Designing a minibinder against 2-(R)-hydroxypropyl-CoM dehydrogenase

The starting design is a 70-residue, three-helix minibinder set against 2-(R)-hydroxypropyl-CoM dehydrogenase from Nitrospinota.

Target sequence: MRLENKTVIITGGGTGIGLACAERFQKEGARLALFGRRKDPLEAAARRLGANVLAVPGDITKEEDVDRLIEITLKQFGQIDVLVNNAGTLGGGALHETPNDMWDQVLDINLRGLFLLTRRVLAHMVERKSGSLVHISSILGLVAVPQTGAYNVSKGALNQLSRSIAVEYGPMNIRSNAVCPGMVETDMTEELRGNAELMEDWKEHYYPLRRFAKAEEIANACLFLASDESSFITGTLLPVDGGFTAM

Starting binder: SKEKEEKIQELKDLYKEIRKQNYDYYRIGVDLDYTAEDLYEDYGLDPDDAFNFPFILLFLERLIERLEAE

Computed backbone of the complex, before any changes:
Amino acid sequence: MRLENKTVIITGGGTGIGLACAERFQKEGARLALFGRRKDPLEAAARRLGANVLAVPGDITKEEDVDRLIEITLKQFGQIDVLVNNAGTLGGGALHETPNDMWDQVLDINLRGLFLLTRRVLAHMVERKSGSLVHISSILGLVAVPQTGAYNVSKGALNQLSRSIAVEYGPMNIRSNAVCPGMVETDMTEELRGNAELMEDWKEHYYPLRRFAKAEEIANACLFLASDESSFITGTLLPVDGGFTAM
Amino acid sequence: SKEKEEKIQELKDLYKEIRKQNYDYYRIGVDLDYTAEDLYEDYGLDPDDAFNFPFILLFLERLIERLEAE
């Protein structure tokens, strides 16, 4: 098992890519602490995944909730080996039309809150001289498209935070890498499949693999970067985008 | 052709609808101080659709442009 005896914190672990990571990592023997604002969905996810999975409700933008997550995780599992930074929020629109409150919220959740947790986890990993951080970024942190607003900026900043951690903490045997997904299959993309011309146009012009990713495929990339199999990989910005950014 | 013009208009209408949905969810998220997870729980918006909206809008715009150039 690729994560046997590893303790992993996953933010936003109740849905989407975060849940796919939780499912995949649990199958590889990981002990999990799932962090998110909503207690009931988080506890339901933890119960379904089994006894080595904790639900820790909290707000990533609140230092006291971050501190409590670390305390509970260390009490229950004794160590933190991996952080999967997945929690985030929306943030599209034209830059010149982006109100201050929309701009501020995206950066607060996608960057500042993530940093608060990351700072606490790094302090622990420095003491242990061991760790792996996996940041769920986006290809929008690598390239820009119109109408991406504050979201695009937040993912670019996250990519540089990851590289900064890799350079600074490499001597402490701590790795930091970003996974940069493209489009992922959802109910909305499934509804749009009823427009065959639209779907074929998108796949033909933008995706060498001629399809969108499954959340599981993003989780597989995260697993590799979390595991010791990637022990000489740090500071990478890994597109998982079906070839979108290769063109 | 008239059929092509109708298709282009349908795509333009879809673009406007999706752009409005994206803005409305973003506005709701800011007003309620919601993360993507909160939007999923209370509004059913898949968190992975937050990644998808900008691409959906781009791809629609590009398809419309290609059809108009033909």
């Amino acid at each position: 098992m690729r994560l046997e005896n590893k303790t992993v914190i996953i933010t936003g672990g109740g849905t989407g890519i975060g849940l796919a990571c939780a499912e995949r990592f649990q199958k590889e023997g990981a002990r999990l602490a799932l962090f998110g604002r909503r207690k009931d969905p988080l506890e339901a996810a933890a119960r379904r995944l089994g006894a080595n999975v904790l639900a820790v409700p909290g707000d990533i933008t609140k230092e006291e909730d971050v501190d409590r997550l670390i305390e509970i995780t260390l009490k229950q599992f004794g160590q933190i080996d991996v952080l999967v930074n997945n929690a985030g929020t929306l943030g599209g629109g034209a830059l010149h039309e982006t109100p201050n409150d929309m701009w501020d919220q995206v950066l607060d959740i996608n960057l500042r809150g993530l940093f608060l947790l990351t700072r606490r986890v790094l302090a622990h990993m420095v003491e242990r001289k061991s760790g792996s951080l996996v940041h769920i970024s986006s290809i929008l942190g690598l390239v820009a498209v119109p109408q991406t607003g504050a979201y695009n900026v937040s993912k670019g900043a996250l990519n540089q935070l990851s590289r900064s951690i890799a350079v600074e903490y490499g001597p402490m045997n701590i790795r930091s890498n970003a996974v940069c997904p493209g489009m992922v299959e959802t109910d909305m993309t499934e509804e749009l499949r009823g427009n065959a011309e639209l779907m074929e146009d998108w796949k033909e012009h933008y995706y060498p693999l001629r399809r969108f990713a499954k959340a599981e495929e993003i989780a597989n990339a995260c697993l590799f970067l979390a595991s010791d199999e990637s022990s000489f990989i740090t500071g990478t910005l890994l597109p998982v985008d079906g070839g979108f950014t290769a063109m | 052709s008239k059929e092509k013009e109708e298709k282009i208009q349908e795509l333009k209408d879809l673009y406007k609808e999706i752009r409005k949905q994206n803005y409305d969810y973003y506005r709701i998220g800011v007003d309620l101080d919601y993360t993507a997870e909160d939007l999923y729980e209370d509004y059913g918006l898949d968190p992975d659709d937050a990644f998808n909206f900008p691409f959906i809008l781009l791809f629609l715009e590009r398809l419309i442009e290609r059809l108009e150039a033909e």

The binder's first helix lies against the target's Asp101, Met102 and Gln105, its second faces Arg37 and Arg38, and its third runs past Tyr151 and Met183 toward Trp202. All structures and mutation effects here are inferred by computation, not measured. Each candidate is made from, and compared with, the baseline, meaning the best design so far.

Problem. Would A36L/D38W give a stronger or weaker binder?

Solution. Far weaker, by prediction, with no reliable placement on the target. In the baseline, Ala36 forms a backbone hydrogen bond with target Gly88, and Asp38 forms salt bridges with target Arg37 and Arg38. Leucine may crowd that close approach, and tryptophan removes the complementary charge; either could be responsible.

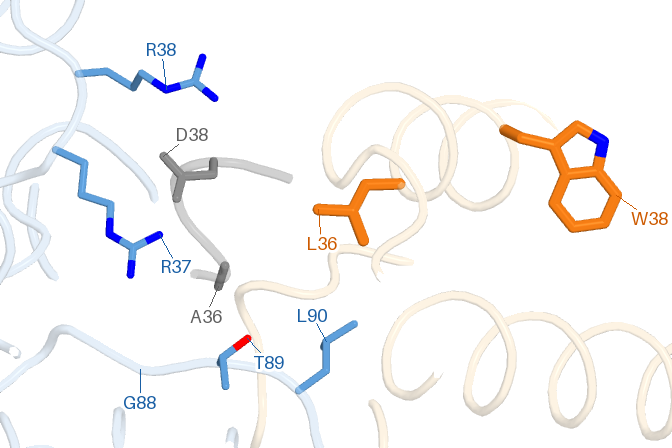
A36L/D38W laid onto the earlier pose near target Arg37, Arg38 and Gly88, with old side chains gray, new ones orange and target residues blue. Here and below, any dashes link polar atoms that lie close in one sampled model; a bond that most other predictions lack is treated as absent in the text.

Problem. Is L58D deleterious to binding?

Solution. Yes, severely so in the prediction, which finds no dependable pose. Leu58, on the binder's third helix, rests against target Val145. Aspartate probably pays to shed water there without finding a compensating partner.

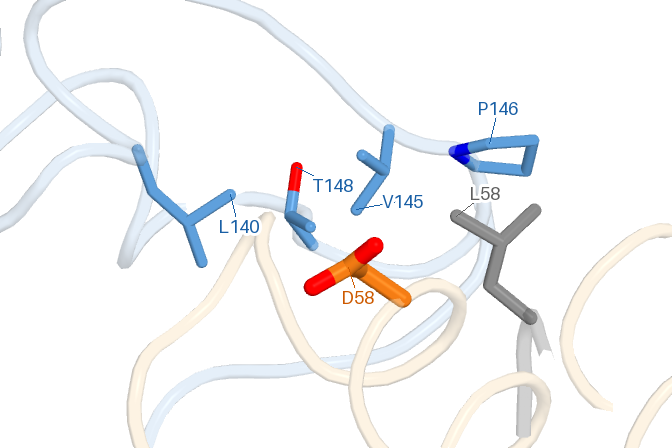
L58D laid onto the earlier pose beside target Leu140, Val145, Pro146 and Thr148.

Problem. Does A50K bind better or worse than the baseline?

Solution. Better; predicted binding improves. Ala50, early in the third helix, touches only target Leu90, whereas lysine also reaches Thr89 and Tyr151. Its long, flexible chain seems to fill space that alanine leaves empty. The neighbouring binder Phe51 exchanges target Tyr151 for Ile136, Ser138 and Pro181. A50K joins the baseline.

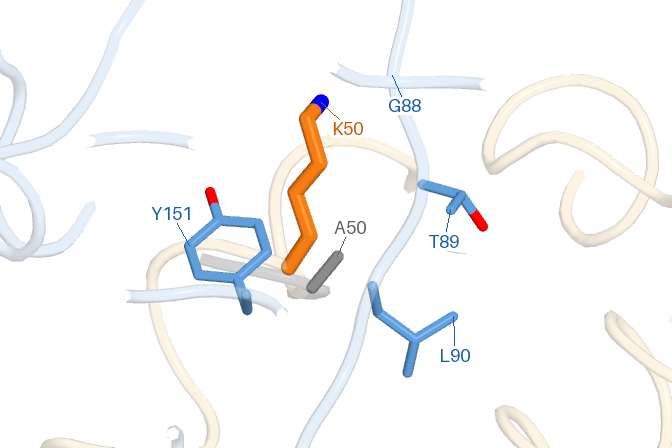
A50K with target Gly88, Thr89, Leu90 and Tyr151.

Problem. Does the Y25H variant hold the target more tightly?

Solution. Seemingly not; its modelled grip loosens greatly, and its position becomes uncertain. Tyr25, on the binder's first helix, only grazes target Leu90, so the contacts do not explain a loss this large. The tyrosine may support the binder's own fold.

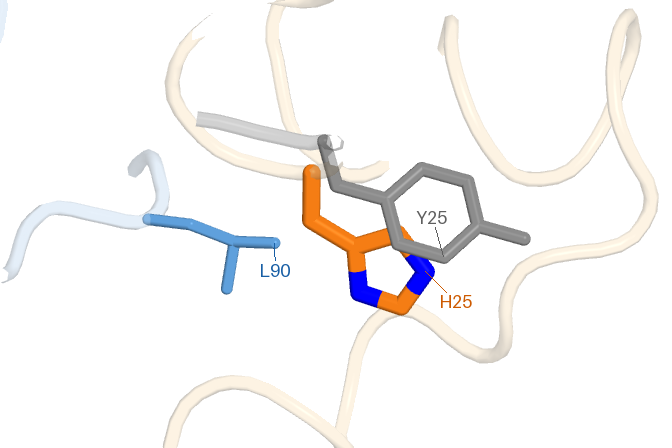
Y25H beside target Leu90.

Problem. Would V30Y/L63F compromise the binder's hold?

Solution. Likely so; the computed hold weakens. On the first helix, Tyr30 keeps valine's contacts with target Asp101 and Gln105 and hydrogen-bonds to Gln105 through its backbone, but loses Met102. Nearby, binder Tyr34 loses its own bond to Gln105. Phe63 keeps the same partners as leucine, making position 30 the likelier, though unproven, cause.

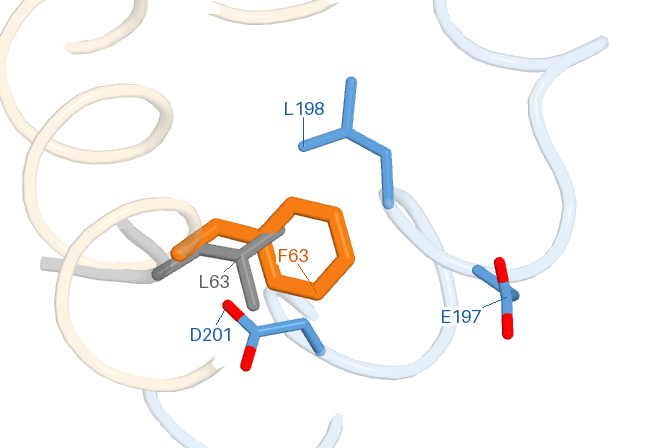
L63F against target Glu197, Leu198 and Asp201.

Problem. Does P47E/F59E weaken or strengthen the grip?

Solution. It weakens the predicted grip sharply, leaving no trustworthy pose. Binder Pro47 starts the third helix against target Thr15, while Phe59 nestles among target Met183, Trp202, Tyr206, Tyr207 and Phe244. A carboxylate is a poor match for that hydrophobic pocket, although losing the rigid proline may also matter.

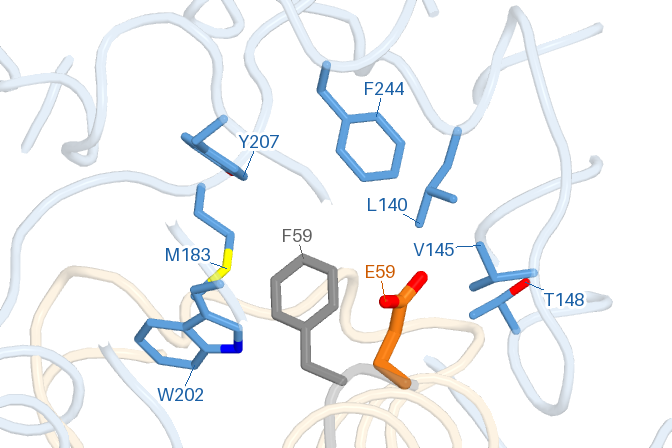
F59E laid onto the earlier pose among target Met183, Trp202, Tyr207 and Phe244.

Problem. If R27E were made, would the binder be stronger or weaker?

Solution. Much weaker, as modelled. Arg27, on the binder's first helix, forms a salt bridge with target Asp101 and leans on Met102. Glutamate keeps no lasting contact, and adjacent binder Tyr26 loses part of its packing. Reversing the charge probably turns attraction to Asp101 into repulsion.

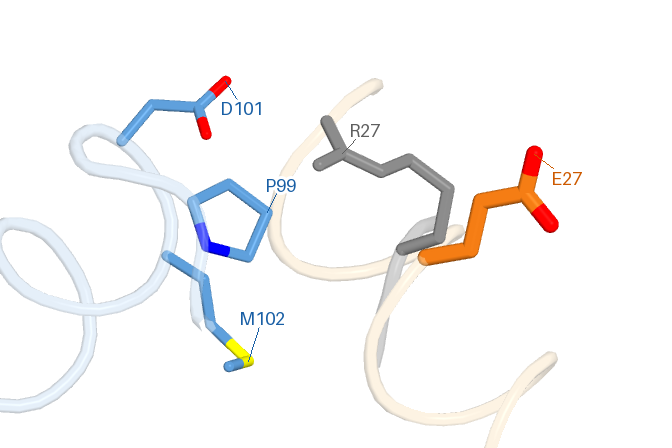
R27E near target Pro99, Asp101 and Met102.

Problem. Does N22Q/Y26A harm binding?

Solution. No; it is predicted to help. In the first helix, Gln22 keeps asparagine's hydrogen bond to the backbone of target Gly91, adds one to the backbone of Gln147, and touches Gly92. Ala26 retains only Gly91 and Met102 from tyrosine's broad footprint, while binder Tyr25 settles against target Leu90. Longer reach or reduced crowding could explain the gain. Both mutations are carried forward.

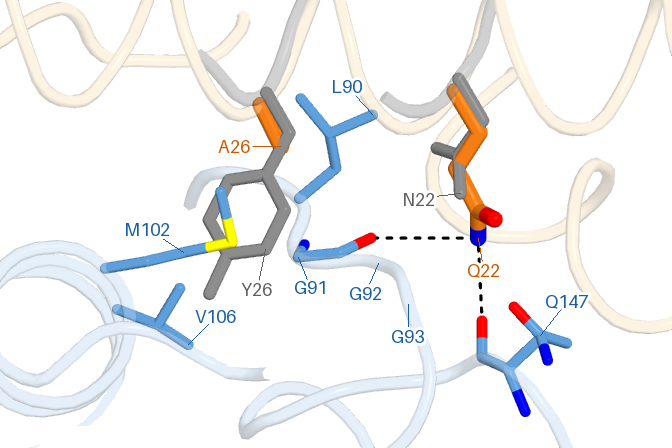
N22Q/Y26A around target Gly91, Gly92, Met102 and Gln147.

Problem. Would ordering E37L/I56T get you a better or worse binder?

Solution. A far worse one, by prediction, with no settled pose. Binder Glu37, in the second helix, touches target Gly12, and Ile56 lies against target Met183, Met188, Leu192 and Trp202. Threonine brings a hydroxyl into that oily patch and favors helices less, but the leucine could also be at fault.

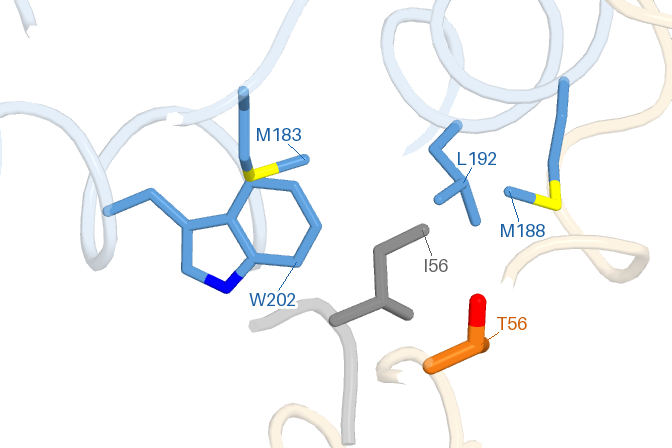
I56T laid onto the earlier pose near target Met183, Met188, Leu192 and Trp202.

Problem. Does L60H/R62K cling to the target more tightly?

Solution. Seemingly not; the predicted grip loosens. Late in the third helix, His60 keeps leucine's contact with target Leu198 and adds Trp202, while Lys62, like arginine, just brushes Tyr206. Binder Gln22 and Leu57 both lose target Gln147. A polar ring may suit the surface at Leu198 less well, though neither mutation is tested alone.

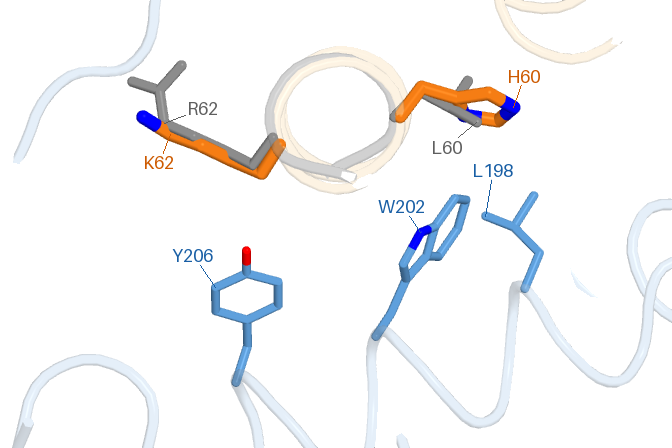
L60H/R62K with target Leu198, Trp202 and Tyr206.

Problem. Is I56P/L63K likely to compromise the hold?

Solution. Yes, badly, in a prediction that cannot place the binder with confidence. Proline replaces the isoleucine facing target Met183 and Met188, and removes a backbone hydrogen-bond donor from the middle of the third helix. Lys63 puts a charge where leucine meets target Leu198 and Asp201. A distorted helix is a plausible explanation.

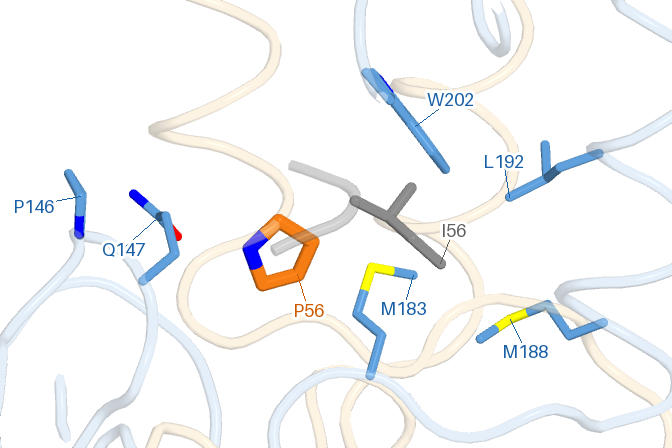
I56P laid onto the earlier pose by target Met183, Met188, Leu192 and Trp202.

Problem. Can you say whether G29H/K50W weakens or strengthens the grip?

Solution. It weakens the computed grip. His29 preserves glycine's backbone bond to target Gln105 and adds packing there, but binder Tyr34 loses its bonds to target Gln105 and Arg38. Trp50 still touches target Thr89 and Leu90 but misses Tyr151. Either ring may be too bulky for its site.

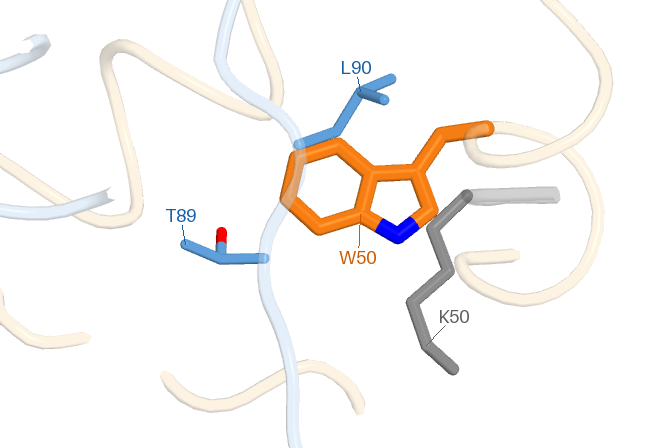
K50W beside target Thr89 and Leu90, with the old binder laid onto the new pose.

Problem. Would you call L60R/R66L a stronger or weaker binder?

Solution. Much weaker, according to the prediction. Arg60 gives up leucine's packing on target Leu198 and only skims Trp202. Leu66 loses arginine's salt bridge to target Asp201 and its contact with His205. The end of the third helix thus loses both hydrophobic and charged support, which a new salt bridge from binder Arg19 to target Glu97 apparently cannot offset.

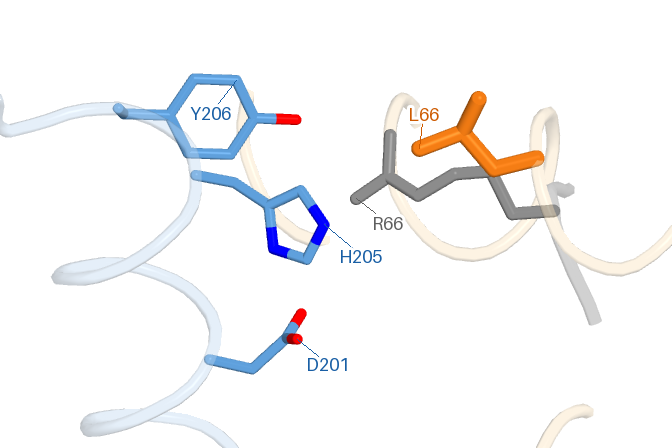
R66L near target Asp201, His205 and Tyr206.

Problem. Is F51D/L63Y deleterious to binding?

Solution. No; it is predicted to be advantageous. Binder Phe51 sits among target Ile17, Ile136, Ser138, Pro181 and Val184. Aspartate trades that packing for hydrogen bonds to Ser138 and Tyr151, whose hydroxyls are good partners for a carboxylate. Tyr63 keeps leucine's contacts with target Leu198 and Asp201. The new bonds plausibly drive the gain, though the credit cannot be separated. Both mutations enter the baseline.

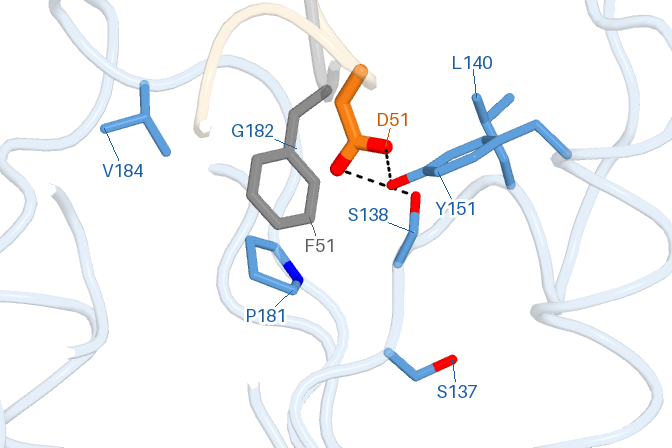
F51D among target Ser138, Tyr151, Pro181 and Val184.

Problem. Does E41Y/I56A bind better or worse than the baseline?

Solution. Neither; predicted binding is about the same, so the baseline stays. On the second helix, Tyr41 keeps glutamate's contacts with target Arg38 and Pro41, adds Thr15 and hydrogen-bonds to the backbone of Gly14. Ala56 loses target Met183, Met188 and Leu192 and touches Trp202 instead. Gain and loss may cancel, or position 56 may need helix compatibility more than bulk.

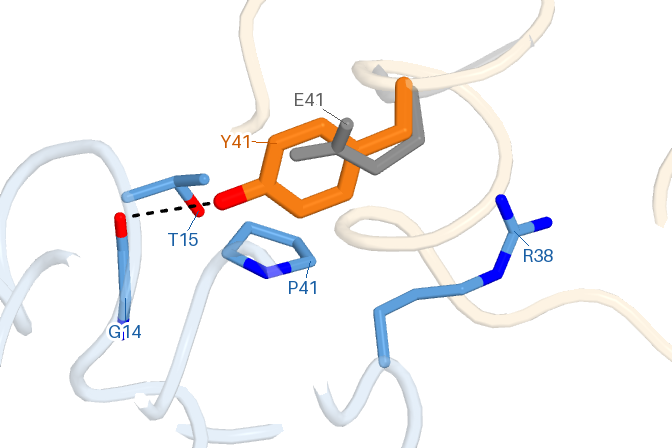
E41Y with target Gly14, Thr15, Arg38 and Pro41.

Problem. Does G29A/D33N hold on more tightly?

Solution. Seemingly not; the modelled grip stays similar, and neither mutation is kept. Ala29 retains the backbone bond to target Gln105. In the binder's first loop, Asn33 keeps its backbone bond to target Arg37 but loses both the salt bridge to it and the repulsion from target Asp59. Those changes may balance.

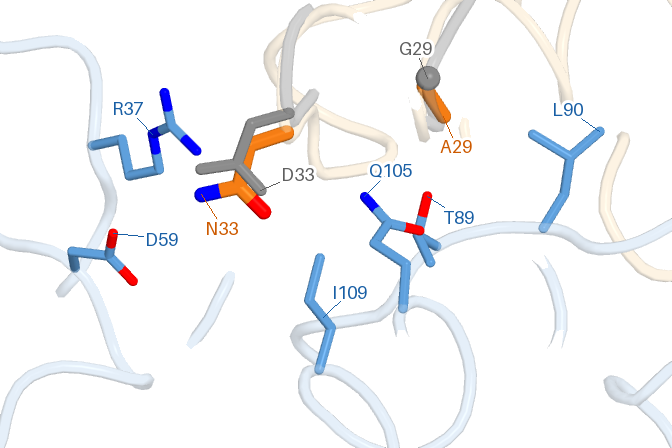
G29A/D33N near target Arg37, Asp59 and Gln105.

Problem. Would D42P/R66K compromise the hold?

Solution. Probably; the predicted hold slackens. Pro42 still touches target Arg38 but cannot form aspartate's salt bridge, and binder Asp38 loses its bridge to that arginine too, although Glu41 gains one. Lys66 stays paired with target Asp201 but loses His205. Either a disturbed second helix or the lost histidine contact could contribute.

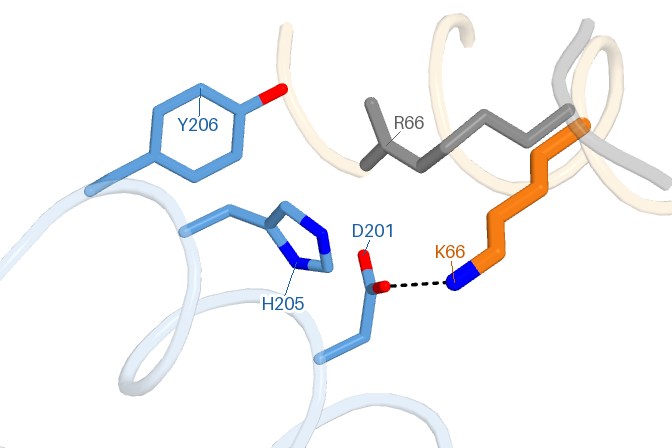
R66K by target Asp201, His205 and Tyr206.

Problem. Does P54W/E61Q strengthen or weaken the grip?

Solution. It weakens it, as computed. Binder Pro54 fits against target Leu140, Val145 and Thr148. Tryptophan loses Val145 and spreads to Gly91, Gly92, Gln147 and Tyr151, while binder Gln22 and Tyr25 lose contacts in that area. Position 61 makes no lasting contact either way, so crowding by the large ring is the likelier cause.

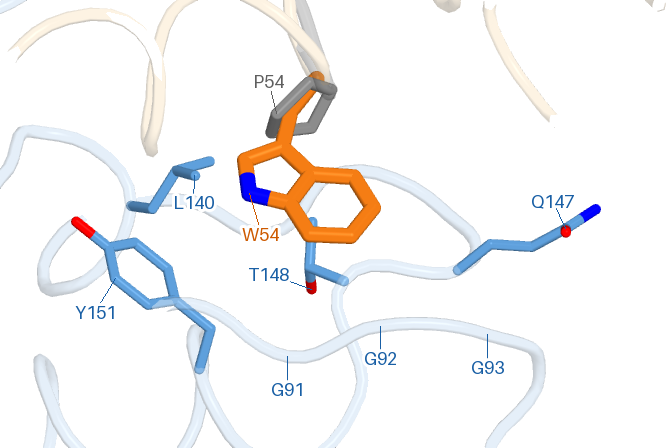
P54W among target Gly91, Gly92, Leu140, Gln147, Thr148 and Tyr151.

The best design overall carries N22Q/Y26A/A50K/F51D/L63Y. It is predicted to bind far better than the start, with a confidently modelled interface.

Final binder: SKEKEEKIQELKDLYKEIRKQQYDYARIGVDLDYTAEDLYEDYGLDPDDKDNFPFILLFLERYIERLEAE

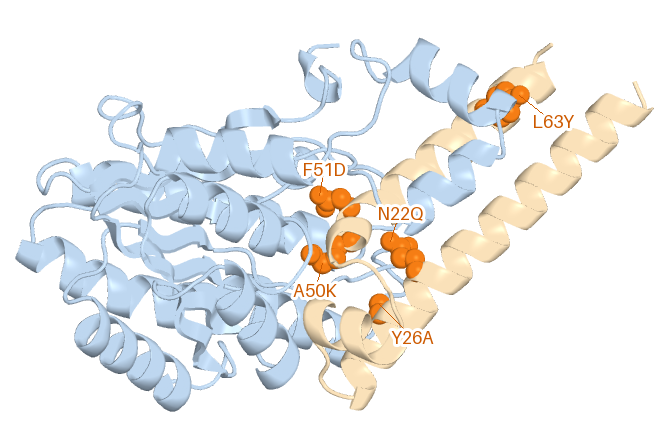
The final complex, with the target pale blue, the binder pale orange and side chains that differ from the start as orange spheres.

For this target, the predictions favor a third helix that is polar at its start and hydrophobic along its middle. Binder position 50 suits a slender lysine reaching target Thr89 and Tyr151, and position 51 an aspartate accepting hydrogen bonds from Ser138 and Tyr151. Binder Pro54, Phe55, Leu58, Phe59 and Leu60 then cover the nonpolar surface around target Leu140, Val145, Met183, Leu198 and Phe244, with Tyr63 at its edge.

They also favor matched charges, with binder Arg27 facing target Asp101, Arg66 facing Asp201, and Asp38 and Asp42 near Arg38. Along the target's Leu90 to Gly92 loop, they prefer binder Gln22 paired with a small Ala26, and Tyr25 left in place.

The clearest things to avoid are an acid at binder position 27 or 58 and histidine at 25. Paired mutations suggest, less firmly, avoiding polar or charged residues at 59 and 60, large side chains at 29, 30, 36, 38 or 54, tryptophan at 50, and new prolines within helices.